# Side-chain swaps in a minibinder against alkylmercury lyase

The target is alkylmercury lyase.

Target sequence: MKLAPYILELLTSVNRTNGTADLLVPLLRELAKGRPVSRTTLAGILDWPAERVAAVLEQATSTEYDKDGNIIGYGLTLRETSYVFEIDDRRLYAWCALDTLIFPALIGRTARVSSHCAATGAPVSLTVSPSEIQAVEPAGMAVSLVLPQEAADVRQSFCCHVHFFASVPTAEDWASKHQGLEGLAIVSVHEAFGLGQEFNRHLLQTMSSRTP

Starting binder sequence: MIYYVADIFKDGLQVLRIISRSKKKVEKEAEILRKNGVKVEVKEATKRQIAEEAGLGFVVIYIDDKGNFYVYDFMEFIYLYIYILYKEIEEAKR

The predicted pose of the binder on its target:
């Protein structure tokens, strides 16, 4: 399909307030309850017509669904991954290491996070709250970042390269063997958490300025 | 890192943005849309501006060098914002 015809069709249903940014936090909070999220539930929570929810979800192209068409994942997921994200007694998962550091502030909950070092397989764990990280084991935990690529599935282009590591030196050794990844960088888990906090501040300020 | 954007309006509000490294591709799409009665404004933008504005709730479409187009997923904007911020902090340390 040519772009202009695609846009003309899209213009019949979109407006400024229908972006996935407005949907994200309500969706994450519903997923955090540990059950699939129906489009009907989202429409009720957002006070949106069903067709608006459908149109916005079409723009969230990486969203995961179950066989009944209910949402099971968008960054935070009910599908098992290498990134355990436990809230209270509910075991959830995330698409990547960075997600586990971002979401607690957005959902207003503390999570116990666990995974394995991508280089060595050694277990890693930490507690992530809206305002801080604690119980970082091992203390030198690191995270990889890459420059996001334009692709239909962000899980394939970004999330599968964004890992926890037992230490910065371990991660840098791993990175030296993956130099084909564009923009590959290693940061401490504390630095990654700080970056996530800055994004969350930006998002929440942006949503507040647009919402009465 | 300079991009060209076409901002697309409906009822006085921005609802979409087209982004490309190619001025020609952006201007071509803008011309076609204007012929169909769509209000379009073309300008330059940095990658930083694109990342910062992603939370404004409009649809973002990228045209690559080959002329293919992709709708940005919002999770992609989250990751892009964080990566750009990382790079800026690293540059400030120098």

All structures and binding effects here are model predictions, and experiments might show otherwise.

Step 1. E52R+I82K is predicted to make binding far weaker than that of the starting binder, the first baseline. Binder Ile82 sits among the target's Leu98, Ile102, Leu195 and Phe199, and the backbone of Glu52 hydrogen-bonds to target His202. The variant cannot be placed reliably, so its contacts are unknown. Burying a charged lysine in that hydrophobic pocket is a plausible cause, though the swaps are not tested separately.

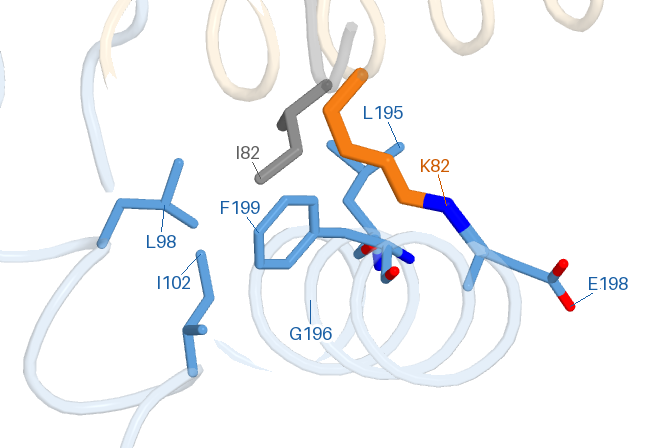
I82K beside target Leu98, Ile102, Leu195 and Phe199, with the old side chain gray, the new one orange and target residues blue. Dashes in these pictures mark polar contacts in a single prediction; only those that persist from model to model count as bonds in the text.

Step 2. With F69L+Y79D, predicted binding weakens greatly. Tyr79, on the binder's third helix, rests against target Cys96, Val154, Phe158 and Cys159 and hydrogen-bonds to Asp99. Aspartate scarcely reaches this pocket and would bring negative charge toward an acidic residue, which may explain much of the loss. On the binder's fifth strand, Leu69 keeps target Leu3 but exchanges Tyr6 for Met1.

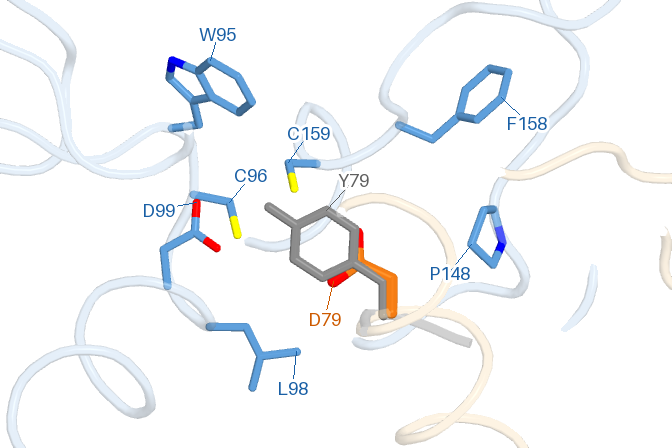
Y79D with target Cys96, Asp99, Phe158 and Cys159.

Step 3. Given F69Y+Y79M+Y81K, the model expects diminished binding. Binder Met79 is uncharged, but it retains only target Phe158 and forfeits the bond to Asp99. Lys81 hydrogen-bonds to target His202 while giving up the tyrosine's contact with Phe199. Tyr69 adds contacts with the target's Met1 and Lys2, which apparently cannot offset the removal of aromatic rings from the helix.

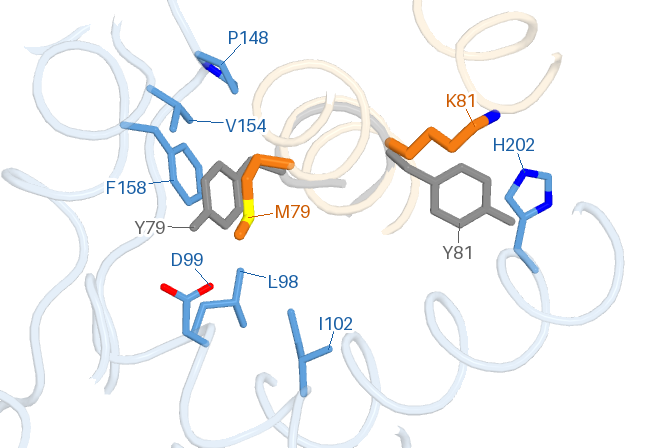
Y79M and Y81K with target Asp99, Val154, Phe158 and His202.

Step 4. Were the binder to take on I18V+F69Y, predicted binding would be about the same. Tyr69 again reaches target Lys2 and bonds to the backbone of Met1, while the shorter Val18, on the second strand, keeps target Leu3 and loses Ile7. The effects may be small or may cancel. Tolerance of Tyr69 here suggests that the loss in step 3 arises at positions 79 or 81. The baseline is unchanged.

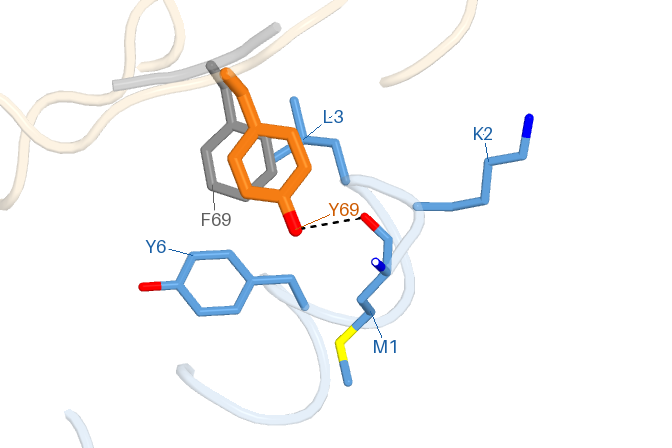
F69Y with target Met1, Lys2, Leu3 and Tyr6.

Step 5. I18M+I78L+Y83P renders the binder less potent at binding the target, as modelled. Met18 preserves its contacts with target Leu3 and Ile7, and Leu78 adds target Ile102 to Phe199. Pro83, however, loses the tyrosine's hold on target Leu145 and Pro148 and its hydrogen bond to the Gly183 backbone. Because proline also tends to distort helices, it is the likeliest culprit.

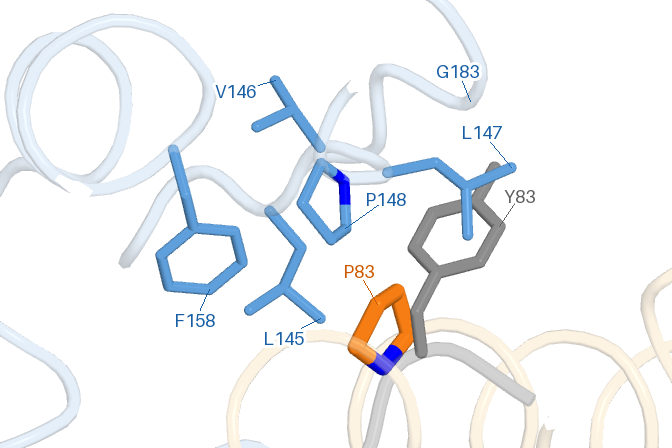
Y83P with target Leu145, Val146, Leu147, Pro148 and Gly183.

Step 6. V71P+F74Y+L80I makes predicted binding far stronger. Binder Tyr74 keeps the phenylalanine's contacts with target Thr20, Ala21 and Leu24, leaves Leu203, and now meets Leu11, hydrogen-bonding to its backbone. Pro71 only grazes target Gln59, where valine engaged both Gln59 and Tyr6, and Ile80 stays against target Pro148. The whole binder also shifts: its Ile8 moves from target Ile7 and Leu11 to Leu3, Val15 meets Leu147, and Ile18 meets Tyr6. Either the added hydrogen bond or the new seating could contribute, so no single swap can be credited. All three enter the baseline.

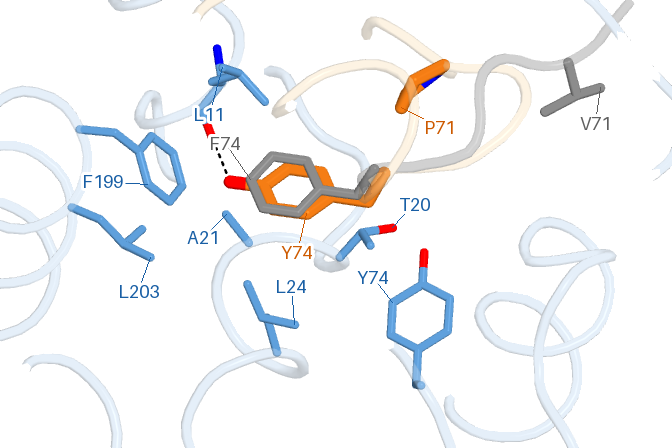
F74Y and V71P, shown with the target's Leu11, Thr20, Ala21 and Leu24.

Step 7. With V15F+G37M, computed binding weakens sharply. Phe15, on the second strand, keeps target Leu147 and adds Leu3 and Ile7, while Met37, in a loop, has no lasting target contact. The binder's Ile8 and Leu16 lose those same target residues, Leu3 and Ile7, and its Glu29 loses a salt bridge to target Arg16. The larger ring may displace its neighbours, or the loop may need glycine's flexibility.

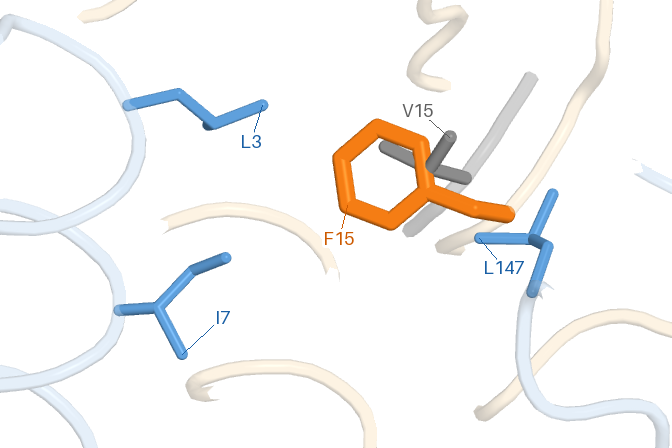
V15F with target Leu3, Ile7 and Leu147.

Step 8. Given F58Y+I80V, the model expects essentially unaltered binding. Binder Phe58, in a loop, only brushes target Glu150, and tyrosine finds no steady partner. Val80 still touches target Pro148, so a smaller aliphatic side chain seems adequate there. Neither swap is kept.

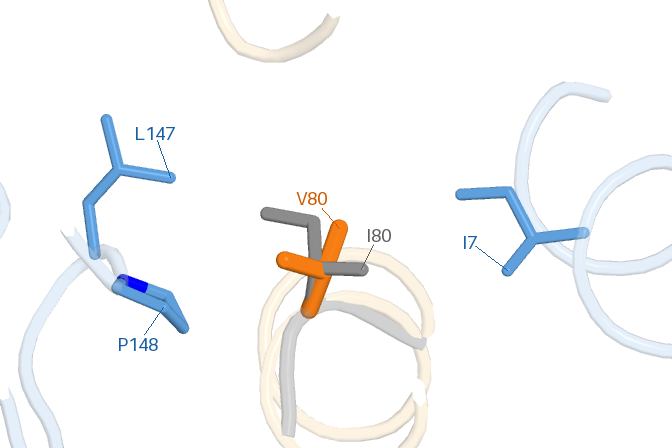
I80V with target Ile7, Leu147 and Pro148.

Step 9. Were the binder to take on F69D+D73F, the predicted result would be a large loss of binding. Binder Asp73, just before the third helix, hydrogen-bonds to the backbone of target Thr61 and Ser62 and to the side chains of Ser62 and Tyr74. Phenylalanine replaces these bonds with nonpolar contacts to target Thr20, Leu23, Val56 and Tyr74. Asp69 loses the contacts with target Leu10 and Arg16, including a backbone pairing, and touches Leu3 instead. The binder shifts again, undoing contacts acquired in step 6, which suggests that one or both original residues help hold that seating.

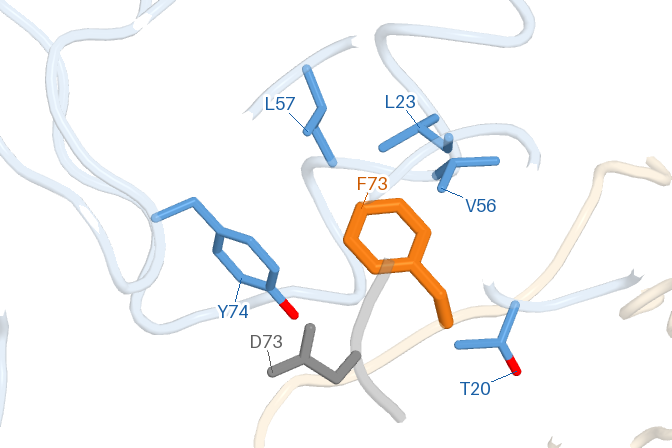
D73F with target Thr20, Leu23, Val56 and Tyr74, the old binder being laid onto the new pose.

Step 10. L13K+E76A renders the binder more potent in the prediction. Leu13, on the second strand, lies against the acidic target Glu182, and lysine turns this into a salt bridge. Ala76 keeps the contact with target Val154 while removing a negative charge near target Glu150. Both swaps plausibly improve the charge match, and both join the baseline.

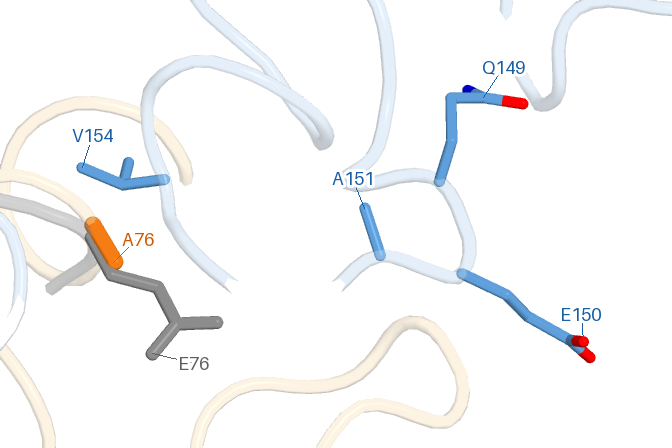
E76A with target Gln149, Glu150, Ala151 and Val154.

Step 11. Y86L+E88S leaves predicted binding about the same. Binder Leu86 retains target Val187 and Leu195 but loses Leu145 and Ala185. Ser88 barely reaches target Ala4, whereas glutamate hydrogen-bonds to the backbone of Lys2, Leu3 and Ala4. The contacts do not explain why these losses cost so little. The baseline stands.

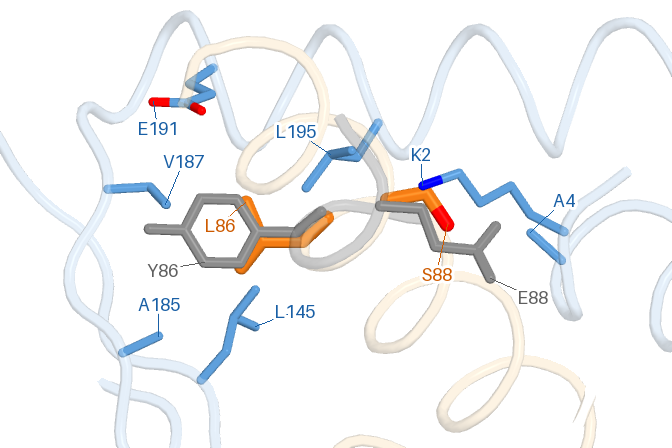
Y86L and E88S with target Lys2, Ala4, Leu145, Val187 and Leu195.

Step 12. With Y72R+I80L, predicted binding improves. Binder Tyr72, in the loop before the third helix, only skims the target around Gln59 and Ala152. Arginine forms a salt bridge with target Glu150 and a hydrogen bond to its backbone, and binder Gly57 gains a backbone bond to the same residue. Leu80, restoring the starting side chain, touches target Ile7 as well as Pro148, although binder Leu16 loses Ile7. Charge pairing is a likely contributor, but it is not isolated. Both swaps are carried forward.

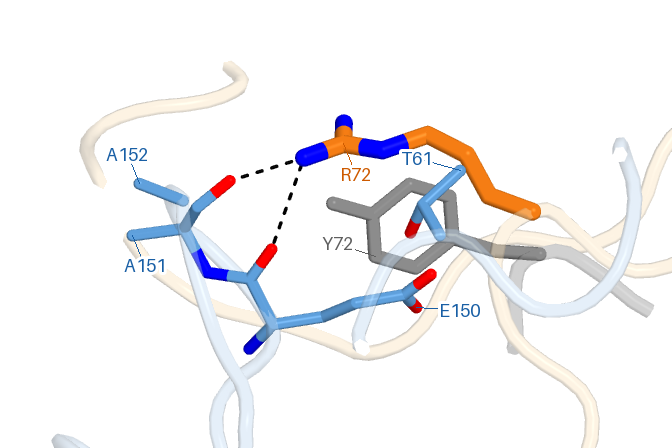
Y72R with target Thr61, Glu150, Ala151 and Ala152.

Step 13. Given G37R+Y86F, the model expects binding much like the baseline's. Binder Phe86 keeps the tyrosine's contacts with target Leu145, Ala185, Val187 and Leu195, so the hydroxyl appears dispensable. Arg37, like glycine, makes no persistent contact with the target. Glycine therefore seems unnecessary there, which points toward Phe15 as the difficulty in step 7. Neither swap is adopted.

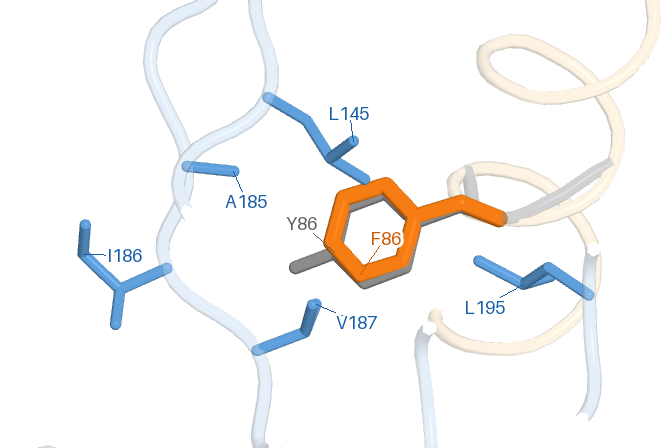
Y86F with target Leu145, Ala185, Val187 and Leu195.

Step 14. Were the binder to take on V38E+I84L+E88F, predicted binding would fall steeply. Binder Val38 touches target Leu3, whereas glutamate puts a charge against the nonpolar Ile7. Leu84 keeps target Ile7 but loses Leu3 and Ala4, and Phe88 abandons the glutamate's backbone bonds to those residues. Since serine is tolerated at position 88 in step 11, the missing bonds alone are an unlikely explanation. A broader loss of fit against the target's first helix is more plausible.

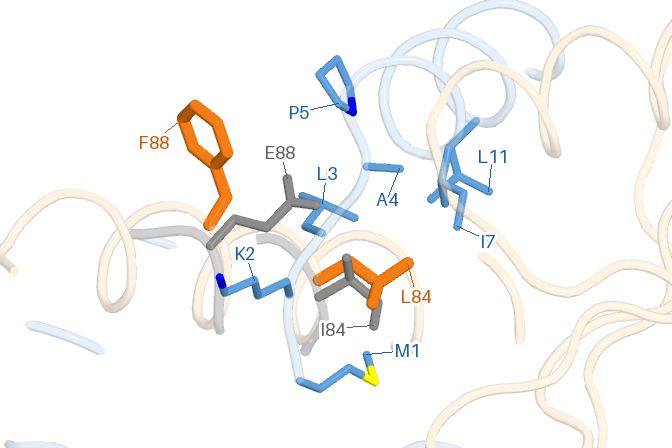
E88F and I84L with target Lys2, Leu3, Ala4 and Ile7.

Step 15. K13L+L33Y renders the binder less potent, according to the model. Leu13 gives up the salt bridge with target Glu182 and touches Leu147 instead. Tyr33, on the binder's first helix, adds target Leu3 to its contact with Tyr6, while binder Ile18 loses Tyr6. The outcome agrees with step 10 in suggesting that Lys13 helps, although crowding by Tyr33 cannot be excluded. Both swaps are dropped.

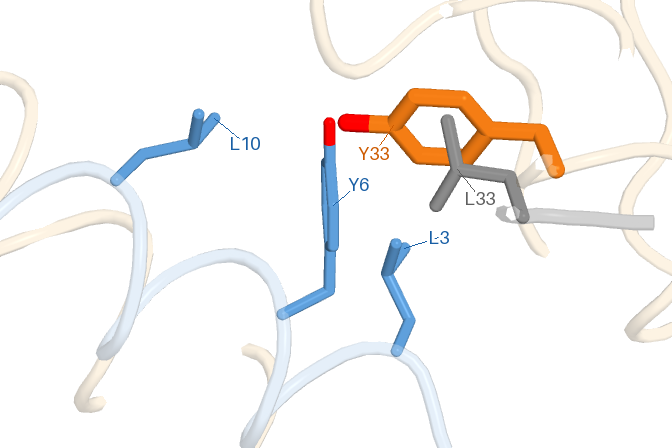
L33Y with target Leu3, Tyr6 and Leu10.

The best design overall is the baseline from step 12, which carries L13K+V71P+Y72R+F74Y+E76A, with position 80 back at leucine. Its interface is modelled with confidence, and its predicted binding is far stronger than that of the starting binder.

Final binder sequence: MIYYVADIFKDGKQVLRIISRSKKKVEKEAEILRKNGVKVEVKEATKRQIAEEAGLGFVVIYIDDKGNFYPRDYMAFIYLYIYILYKEIEEAKR

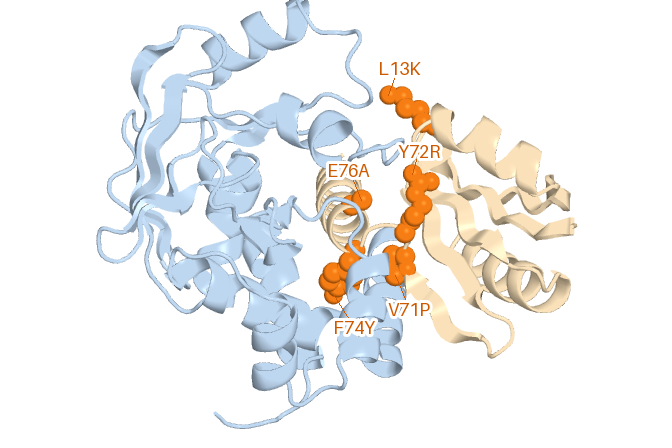
The whole final complex, with the target pale blue, the binder pale orange and side chains that differ from the start as orange spheres.

For this target, the predictions favor an interface carried by the binder's third helix, though each preference is inferred from swaps made in combination. Position 79 suits a tyrosine that fills the pocket by target Phe158 and bonds to Asp99. Position 83 suits another, lying along target Val146 to Pro148 and bonding to Gly183. Position 82 calls for a hydrophobic side chain among target Leu98, Ile102, Leu195 and Phe199, while binder Tyr74, Tyr81 and Ile84 engage the target's first helix. Position 80 accepts several aliphatic residues, and position 86 accepts leucine or phenylalanine in place of tyrosine.

Around this core, the predictions favor binder Asp73 bonding to target Ser62 and Tyr74, Lys13 and Arg72 opposite target Glu182 and Glu150, and a small neutral residue at position 76. The binder's Pro71 belongs to the favored seating as well. The predictions disfavor charges at the hydrophobic contacts of positions 38, 69, 79 and 82, proline at position 83, and aromatic bulk at position 15 and perhaps 33, where added contacts coincide with losses for neighbouring residues.